Side-chain replacements in a nanobody against a UPF0033 protein

The target is the UPF0033 domain-containing protein from Cycloclasticus.

Target sequence: MKYDITLDAKGLNCPLPLLRLKQQLQKSSPGDIIKMLATDPASHLDVGVFIDKSNHQMLRHERDDDIQCFYIKVAD

Starting nanobody, numbered sequentially along the chain: EVQLVESGGGLVQPGRSLTLSCAASGFTVSEYRMGWYRQAPGKQRELVAAILRGRTAYADSVKGRFTISRDNAKNSIYLQMNSLRPEDTALYYCAALYIDIVGMYWGQGTQVTVSS

Predicted complex (target, then binder):
Amino acid sequence: MKYDITLDAKGLNCPLPLLRLKQQLQKSSPGDIIKMLATDPASHLDVGVFIDKSNHQMLRHERDDDIQCFYIKVAD
Amino acid sequence: EVQLVESGGGLVQPGRSLTLSCAASGFTVSEYRMGWYRQAPGKQRELVAAILRGRTAYADSVKGRFTISRDNAKNSIYLQMNSLRPEDTALYYCAALYIDIVGMYWGQGTQVTVSS
């Protein structure tokens, strides 16, 4: 899947992956697609809750071994 | 005021079981992502288990041995720990993910020691 920005949060424990995502979203333009990588076992729950409460859109979630990859479209 | 109060820790022999409890006040546990974390001396605090609305996640090291659960009537979460090993020795924390500020509310912790 095509994307504009890579956010590498591998090795970070909650809540650091979410803080990094929040900071990246604040720097990003509407329509940008962020590829976020995380290894925290609860990442899909945590990122899911964060995006559900936001106007941003989860386009895709993939898991390869212990690495989770999220594609997030930046809103307005 | 938000509070998380853990209980149920102690000294147990390897292979035995222990149940941790976390009573929450100031918010409703069923509406937030709740979790158990642990920290052994000299190590980073690590996720043990998390629960959100019917979904759970576990660290690989505890899958099949530990079970997180929620009791909405008591506004509490639990960690059932079976087949305990010495490497499970740690200070166990209850935590709630507060999405608005991207932060965790933490309890004070309850010590679990697994030793002969």

All structures and binding effects described here are computed, not measured.

1. What does Y58M, in the nanobody's CDR2, do to the complex? Prediction: The replacement is neutral. Tyrosine and methionine both only graze target P41, so there is probably little to gain or lose, although binder L97 slips away from target L18. The starting nanobody remains the parent sequence, the best design so far and the basis of the next step.

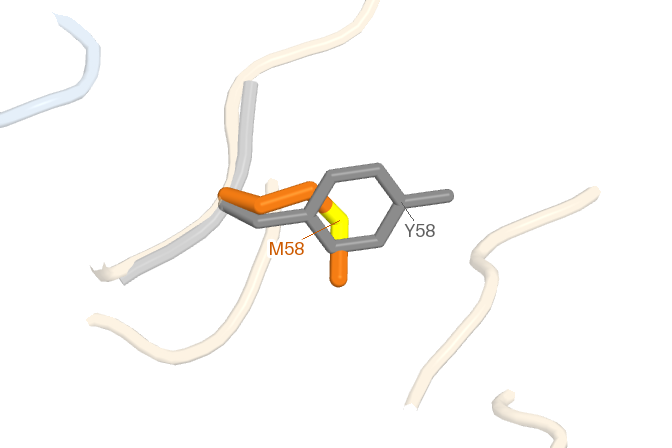
Y58M, with the old side chain in gray and the new one in orange; target residues, blue in close-ups, are too distant to appear here. The close-ups each come from a single predicted structure, whose polar contacts are dashed; the text follows the consensus of the predictions, so the two can differ.

2. How does G103Q, which gives a CDR3 glycine a polar side chain, affect the design? Prediction: It ranks better and is carried forward. Glycine lightly brushes target P15, and glutamine finds no steady partner. Elsewhere, binder L52 gains packing on target L45, and binder R53 meets target V49 and forms a salt bridge with target D52, while binder A57 and L97 lose contacts. The benefit may therefore be indirect, perhaps through a change in loop shape.

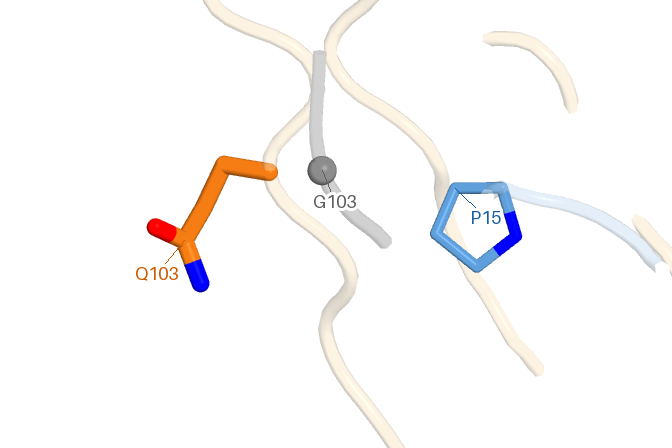
G103Q beside target P15.

3. Does removing a CDR2 hydroxyl group with Y58F matter? Prediction: The variant ranks about the same, and Y58 stays. Phenylalanine has the same marginal contact with target P41 as tyrosine. Together with the methionine variant, this suggests that neither the hydroxyl nor the ring contributes much.

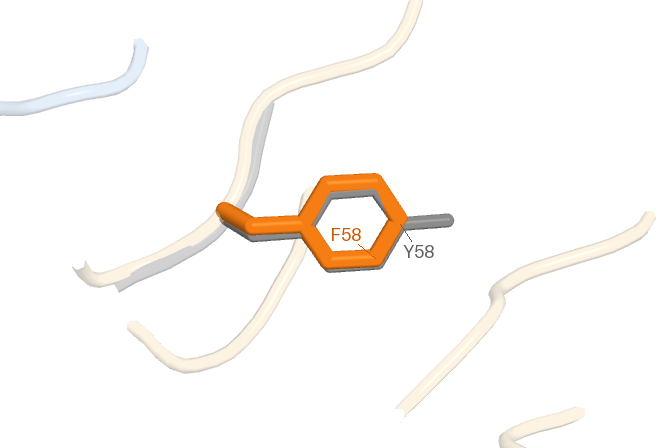
Y58F, with no target residue near enough to draw.

4. What follows from L52I, which moves the branch point of a CDR2 side chain? Prediction: The replacement is expected to help, and it joins the parent sequence. Both isomers lie against L45 and V49 on a target helix, a hydrophobic surface suited to aliphatic side chains. Isoleucine may fit it more snugly, but the unchanged contacts do not explain the gain.

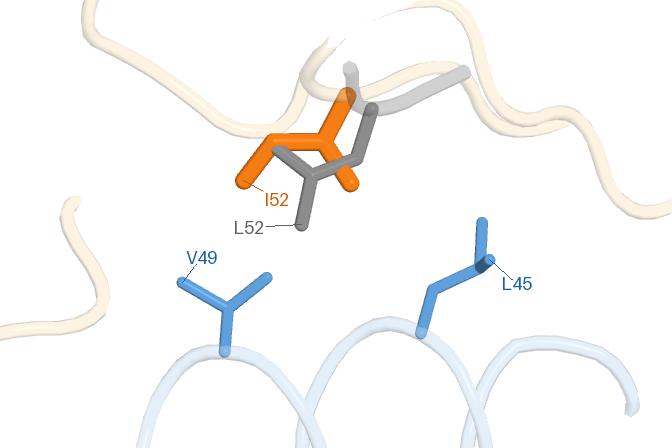
L52I with target L45 and V49.

5. What is the effect of R33H in CDR1? Prediction: The design ranks far worse, so R33 is kept. Arginine forms a salt bridge with target D46, whereas histidine hydrogen-bonds to that aspartate and rests against it. Being shorter and mostly uncharged, histidine probably makes a poor substitute for a full positive charge beside the carboxylate.

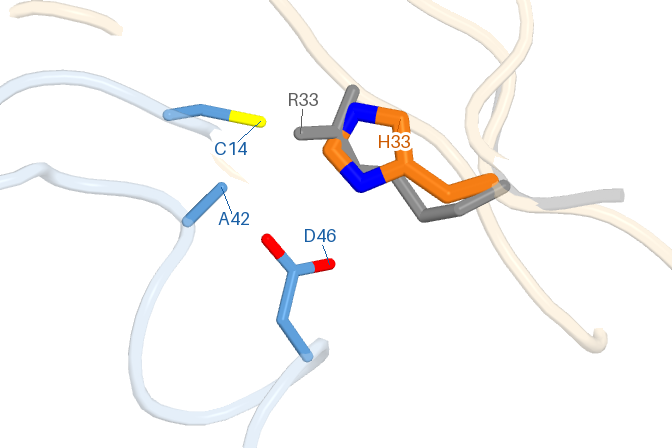
R33H with target C14, A42 and D46.

6. How does tyrosine fare at the same position, in R33Y? Prediction: It is strongly deleterious and is dropped. The ring contacts target C14, A42 and D46, but the salt bridge disappears. Binder R53 also loses target V49 and D52, and binder D100 stops packing against target K53. New contacts, including binder A57 with target A42, apparently cannot make up for the lost charge pairs.

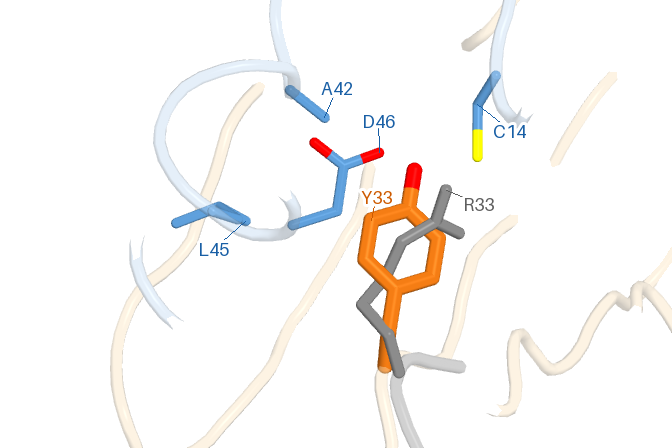
R33Y with target C14, A42, L45 and D46.

7. What happens when A59E adds a negative charge to CDR2? Prediction: Binding is expected to be essentially unchanged, and the parent sequence keeps A59. Like alanine, glutamate only skims target P41, which suggests a peripheral position where the charge has no partner.

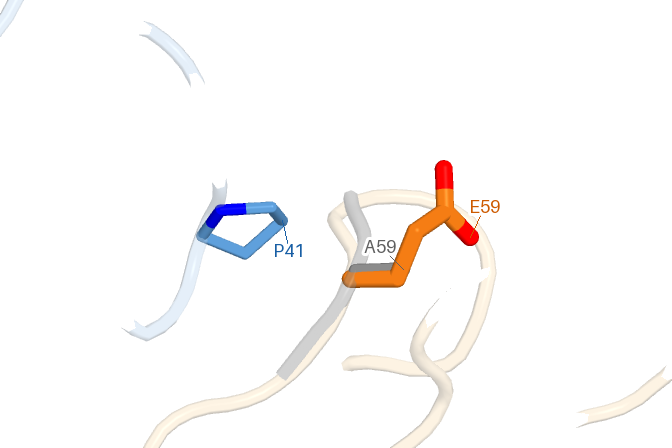
A59E near target P41.

8. How does D100W, an exchange of a small acid for a large aromatic in CDR3, compare with the parent sequence? Prediction: It ranks worse and is not retained. Aspartate both lies against target K53 and forms a salt bridge with it. Tryptophan keeps the packing and has a backbone hydrogen bond to target K22, but cannot pair with the lysine's charge. Binder R53 loses its bridge to target D52 as well, so either loss could contribute.

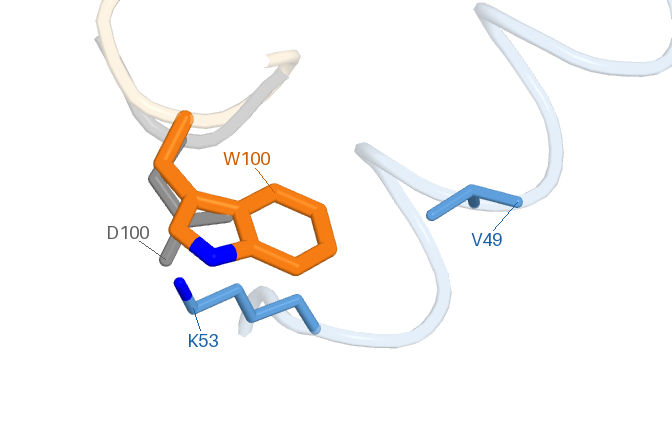
D100W with target V49 and K53.

9. What does one extra carbon in CDR3, from V102I, do? Prediction: The variant is predicted to bind better and becomes the parent sequence. In the preceding design, valine touches target P15, L18 and L19. Isoleucine keeps these and also reaches target K22 and F50, plausibly filling this largely hydrophobic patch more completely. Meanwhile, binder L97 gains contact with target C14, and binder I99 leaves target L18.

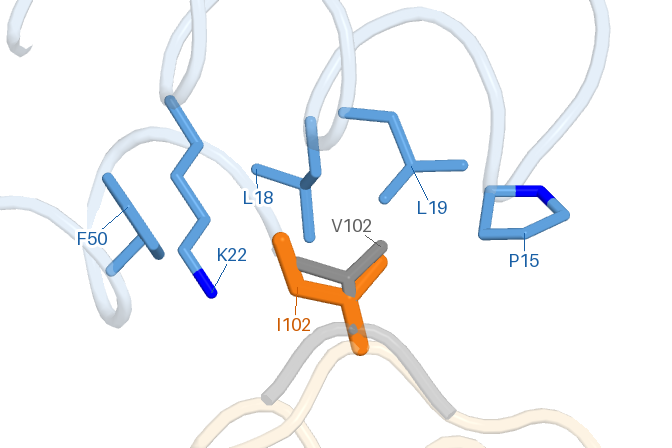
V102I among target P15, L18, L19, K22 and F50.

10. Does Y98F, which removes a hydroxyl from CDR3, change the ranking? Prediction: It is expected to hurt, so Y98 stays. Neither ring has a lasting contact with the target. However, binder R53 loses target V49 and D52, and binder D100 loses its packing on target K53, while binder L97 gains target D46. The hydroxyl may help position the binding loops, though direct contacts offer no explanation.

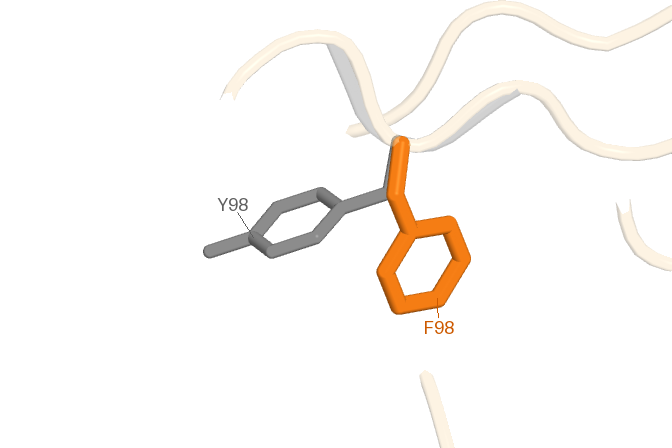
Y98F, with no target residue within drawing range.

11. What comes of exchanging isomers in CDR2 with I51L? Prediction: The replacement is neutral, leaving the parent sequence as it is. Either side chain makes only glancing contact with target L45, and their equal size probably makes them interchangeable here.

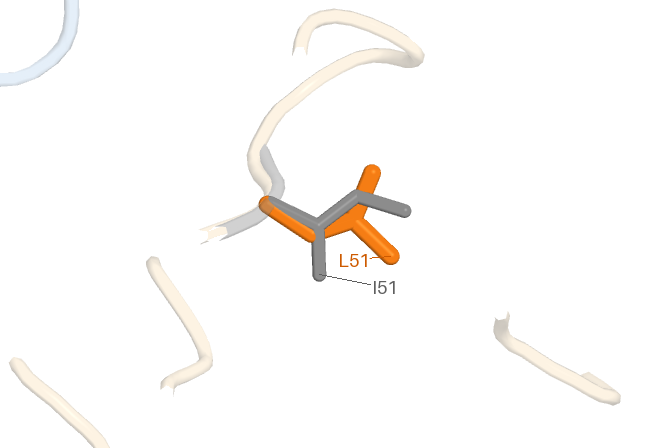
I51L, with no target residue close enough to show.

12. How does the complex respond to I102E, which places an acid in CDR3? Prediction: The replacement is predicted to destabilize it greatly, and I102 is kept. Glutamate forms a salt bridge with target K22 and still touches target P15, L18 and L19, but loses F50. The bridge between binder R53 and target D52 also goes. Burying a carboxylate among nonpolar side chains likely costs more than the new charge pair returns.

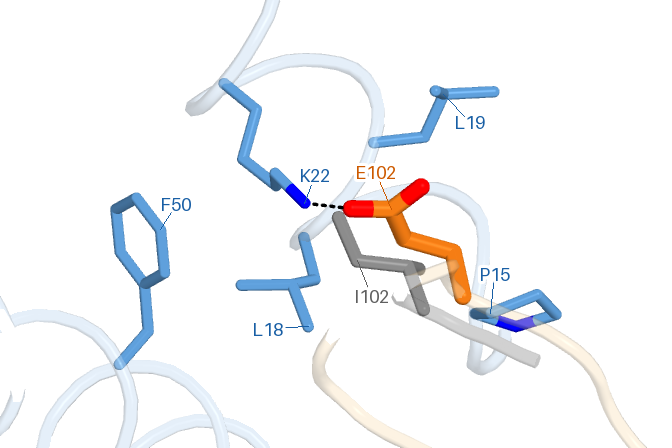
I102E among target P15, L18, L19, K22 and F50.

13. What does an aliphatic side chain do in CDR1, with R33L? Prediction: The design ranks worse and is set aside. Leucine sits against target L45 and D46, and binder I99 also gains contact with target D46, but arginine's salt bridge is gone. As with histidine and tyrosine, the likely cost is leaving the aspartate without its positive partner.

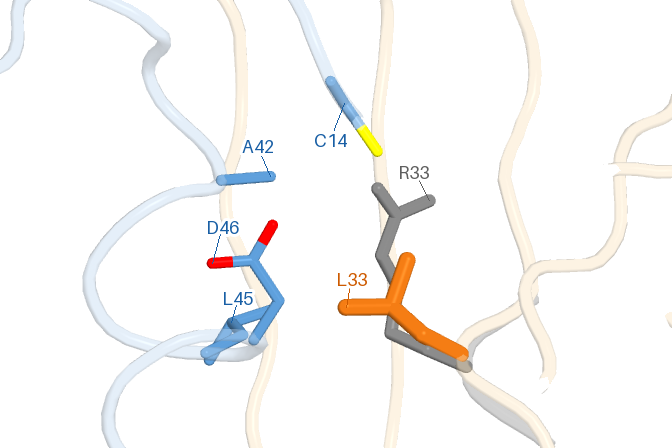
R33L with target C14, A42, L45 and D46.

14. How does R33H fare in a parent sequence that now carries I102? Prediction: It is predicted to bind far worse, and arginine again stays. Histidine trades the salt bridge for a hydrogen bond to target D46 and packing on target D46 and V49. Binder I99 gains contacts and binder R45 makes a backbone hydrogen bond to target N13, but binder R53 loses target V49 and D52. The agreement with step 5 supports the importance of charge at position 33.

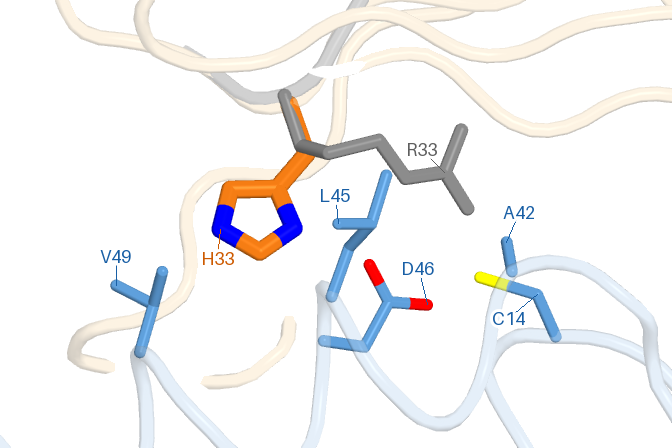
R33H with target C14, A42, L45, D46 and V49.

15. What is the result of enlarging a CDR2 side chain with I51W? Prediction: The replacement is deleterious and is not carried forward. Isoleucine's faint contact with target L45 gives way to no steady contact, and binder L97 loses target C14. Since leucine is tolerated here, tryptophan's bulk may disturb the nanobody's own packing.

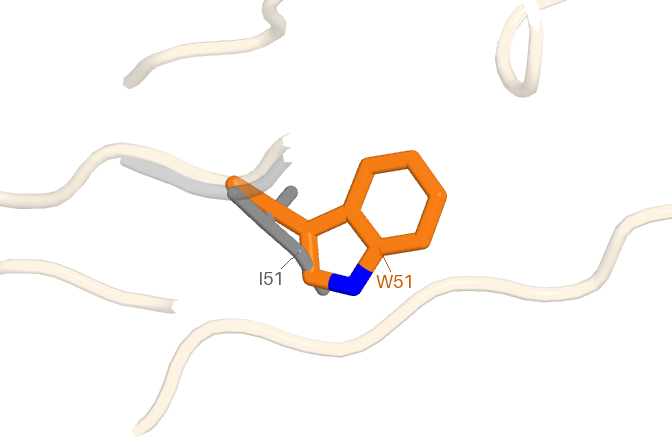
I51W, with no target residue near enough to appear.

16. What do R55L/M104L, in CDR2 and CDR3 respectively, do together? Prediction: The pair is predicted to stabilize the complex, and both are kept. Binder L55 lies against target L45 as arginine did, offering a nonpolar neighbor without the charge. Binder L104 retains methionine's contact with target C14 but not with P15. No new contact explains the gain, and neither replacement can be credited alone.

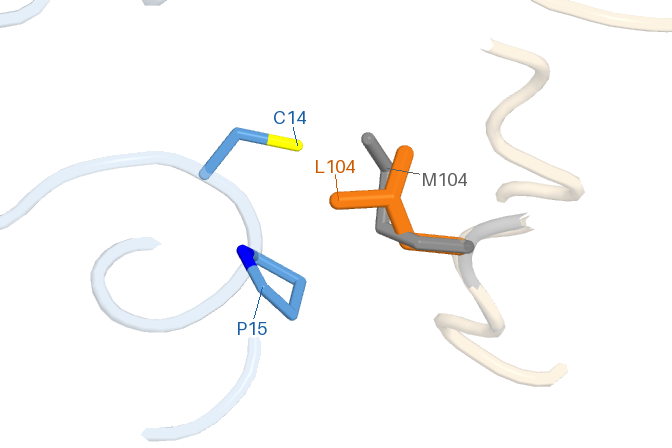
M104L with target C14 and P15.

The best design overall carries L52I/R55L/V102I/G103Q/M104L. It ranks far better than the starting nanobody, and its interface is predicted with confidence.

Final sequence: EVQLVESGGGLVQPGRSLTLSCAASGFTVSEYRMGWYRQAPGKQRELVAAIIRGLTAYADSVKGRFTISRDNAKNSIYLQMNSLRPEDTALYYCAALYIDIIQLYWGQGTQVTVSS

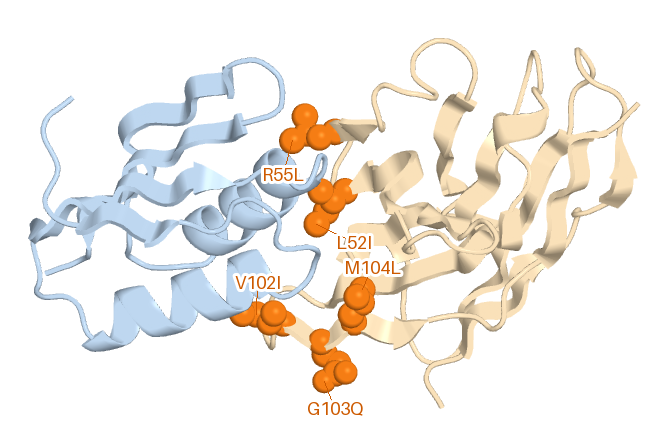
The whole final complex, with the target in pale blue, the binder in pale orange and the side chains that differ from the start as orange spheres.

The predictions favor a binder that combines specific charge pairs with aliphatic packing on the target's helices. The clearest preference is for arginine at binder position 33, opposite target D46. Aspartate at binder position 100 suits target K53. Binder R53 pairs with target D52, and binder D60 with target R63, although neither position is varied directly.

For packing, the predictions favor isoleucine at binder position 52, against target L45 and V49, and at position 102, against target L18, L19, K22 and F50. Binder I99 adds to the cover of target V49 and F50, while binder L47 rests on target P41 and A42. Leucines at binder positions 55 and 104, facing target L45 and C14, are favored as a pair. Binder Y98 and Q103 are preferred despite having no steady target contact, whereas positions 58 and 59 tolerate the replacements tried.

The predictions argue against removing the positive charge at binder position 33, placing an acid at 102, introducing tryptophan at 51 or 100, and removing the hydroxyl at 98.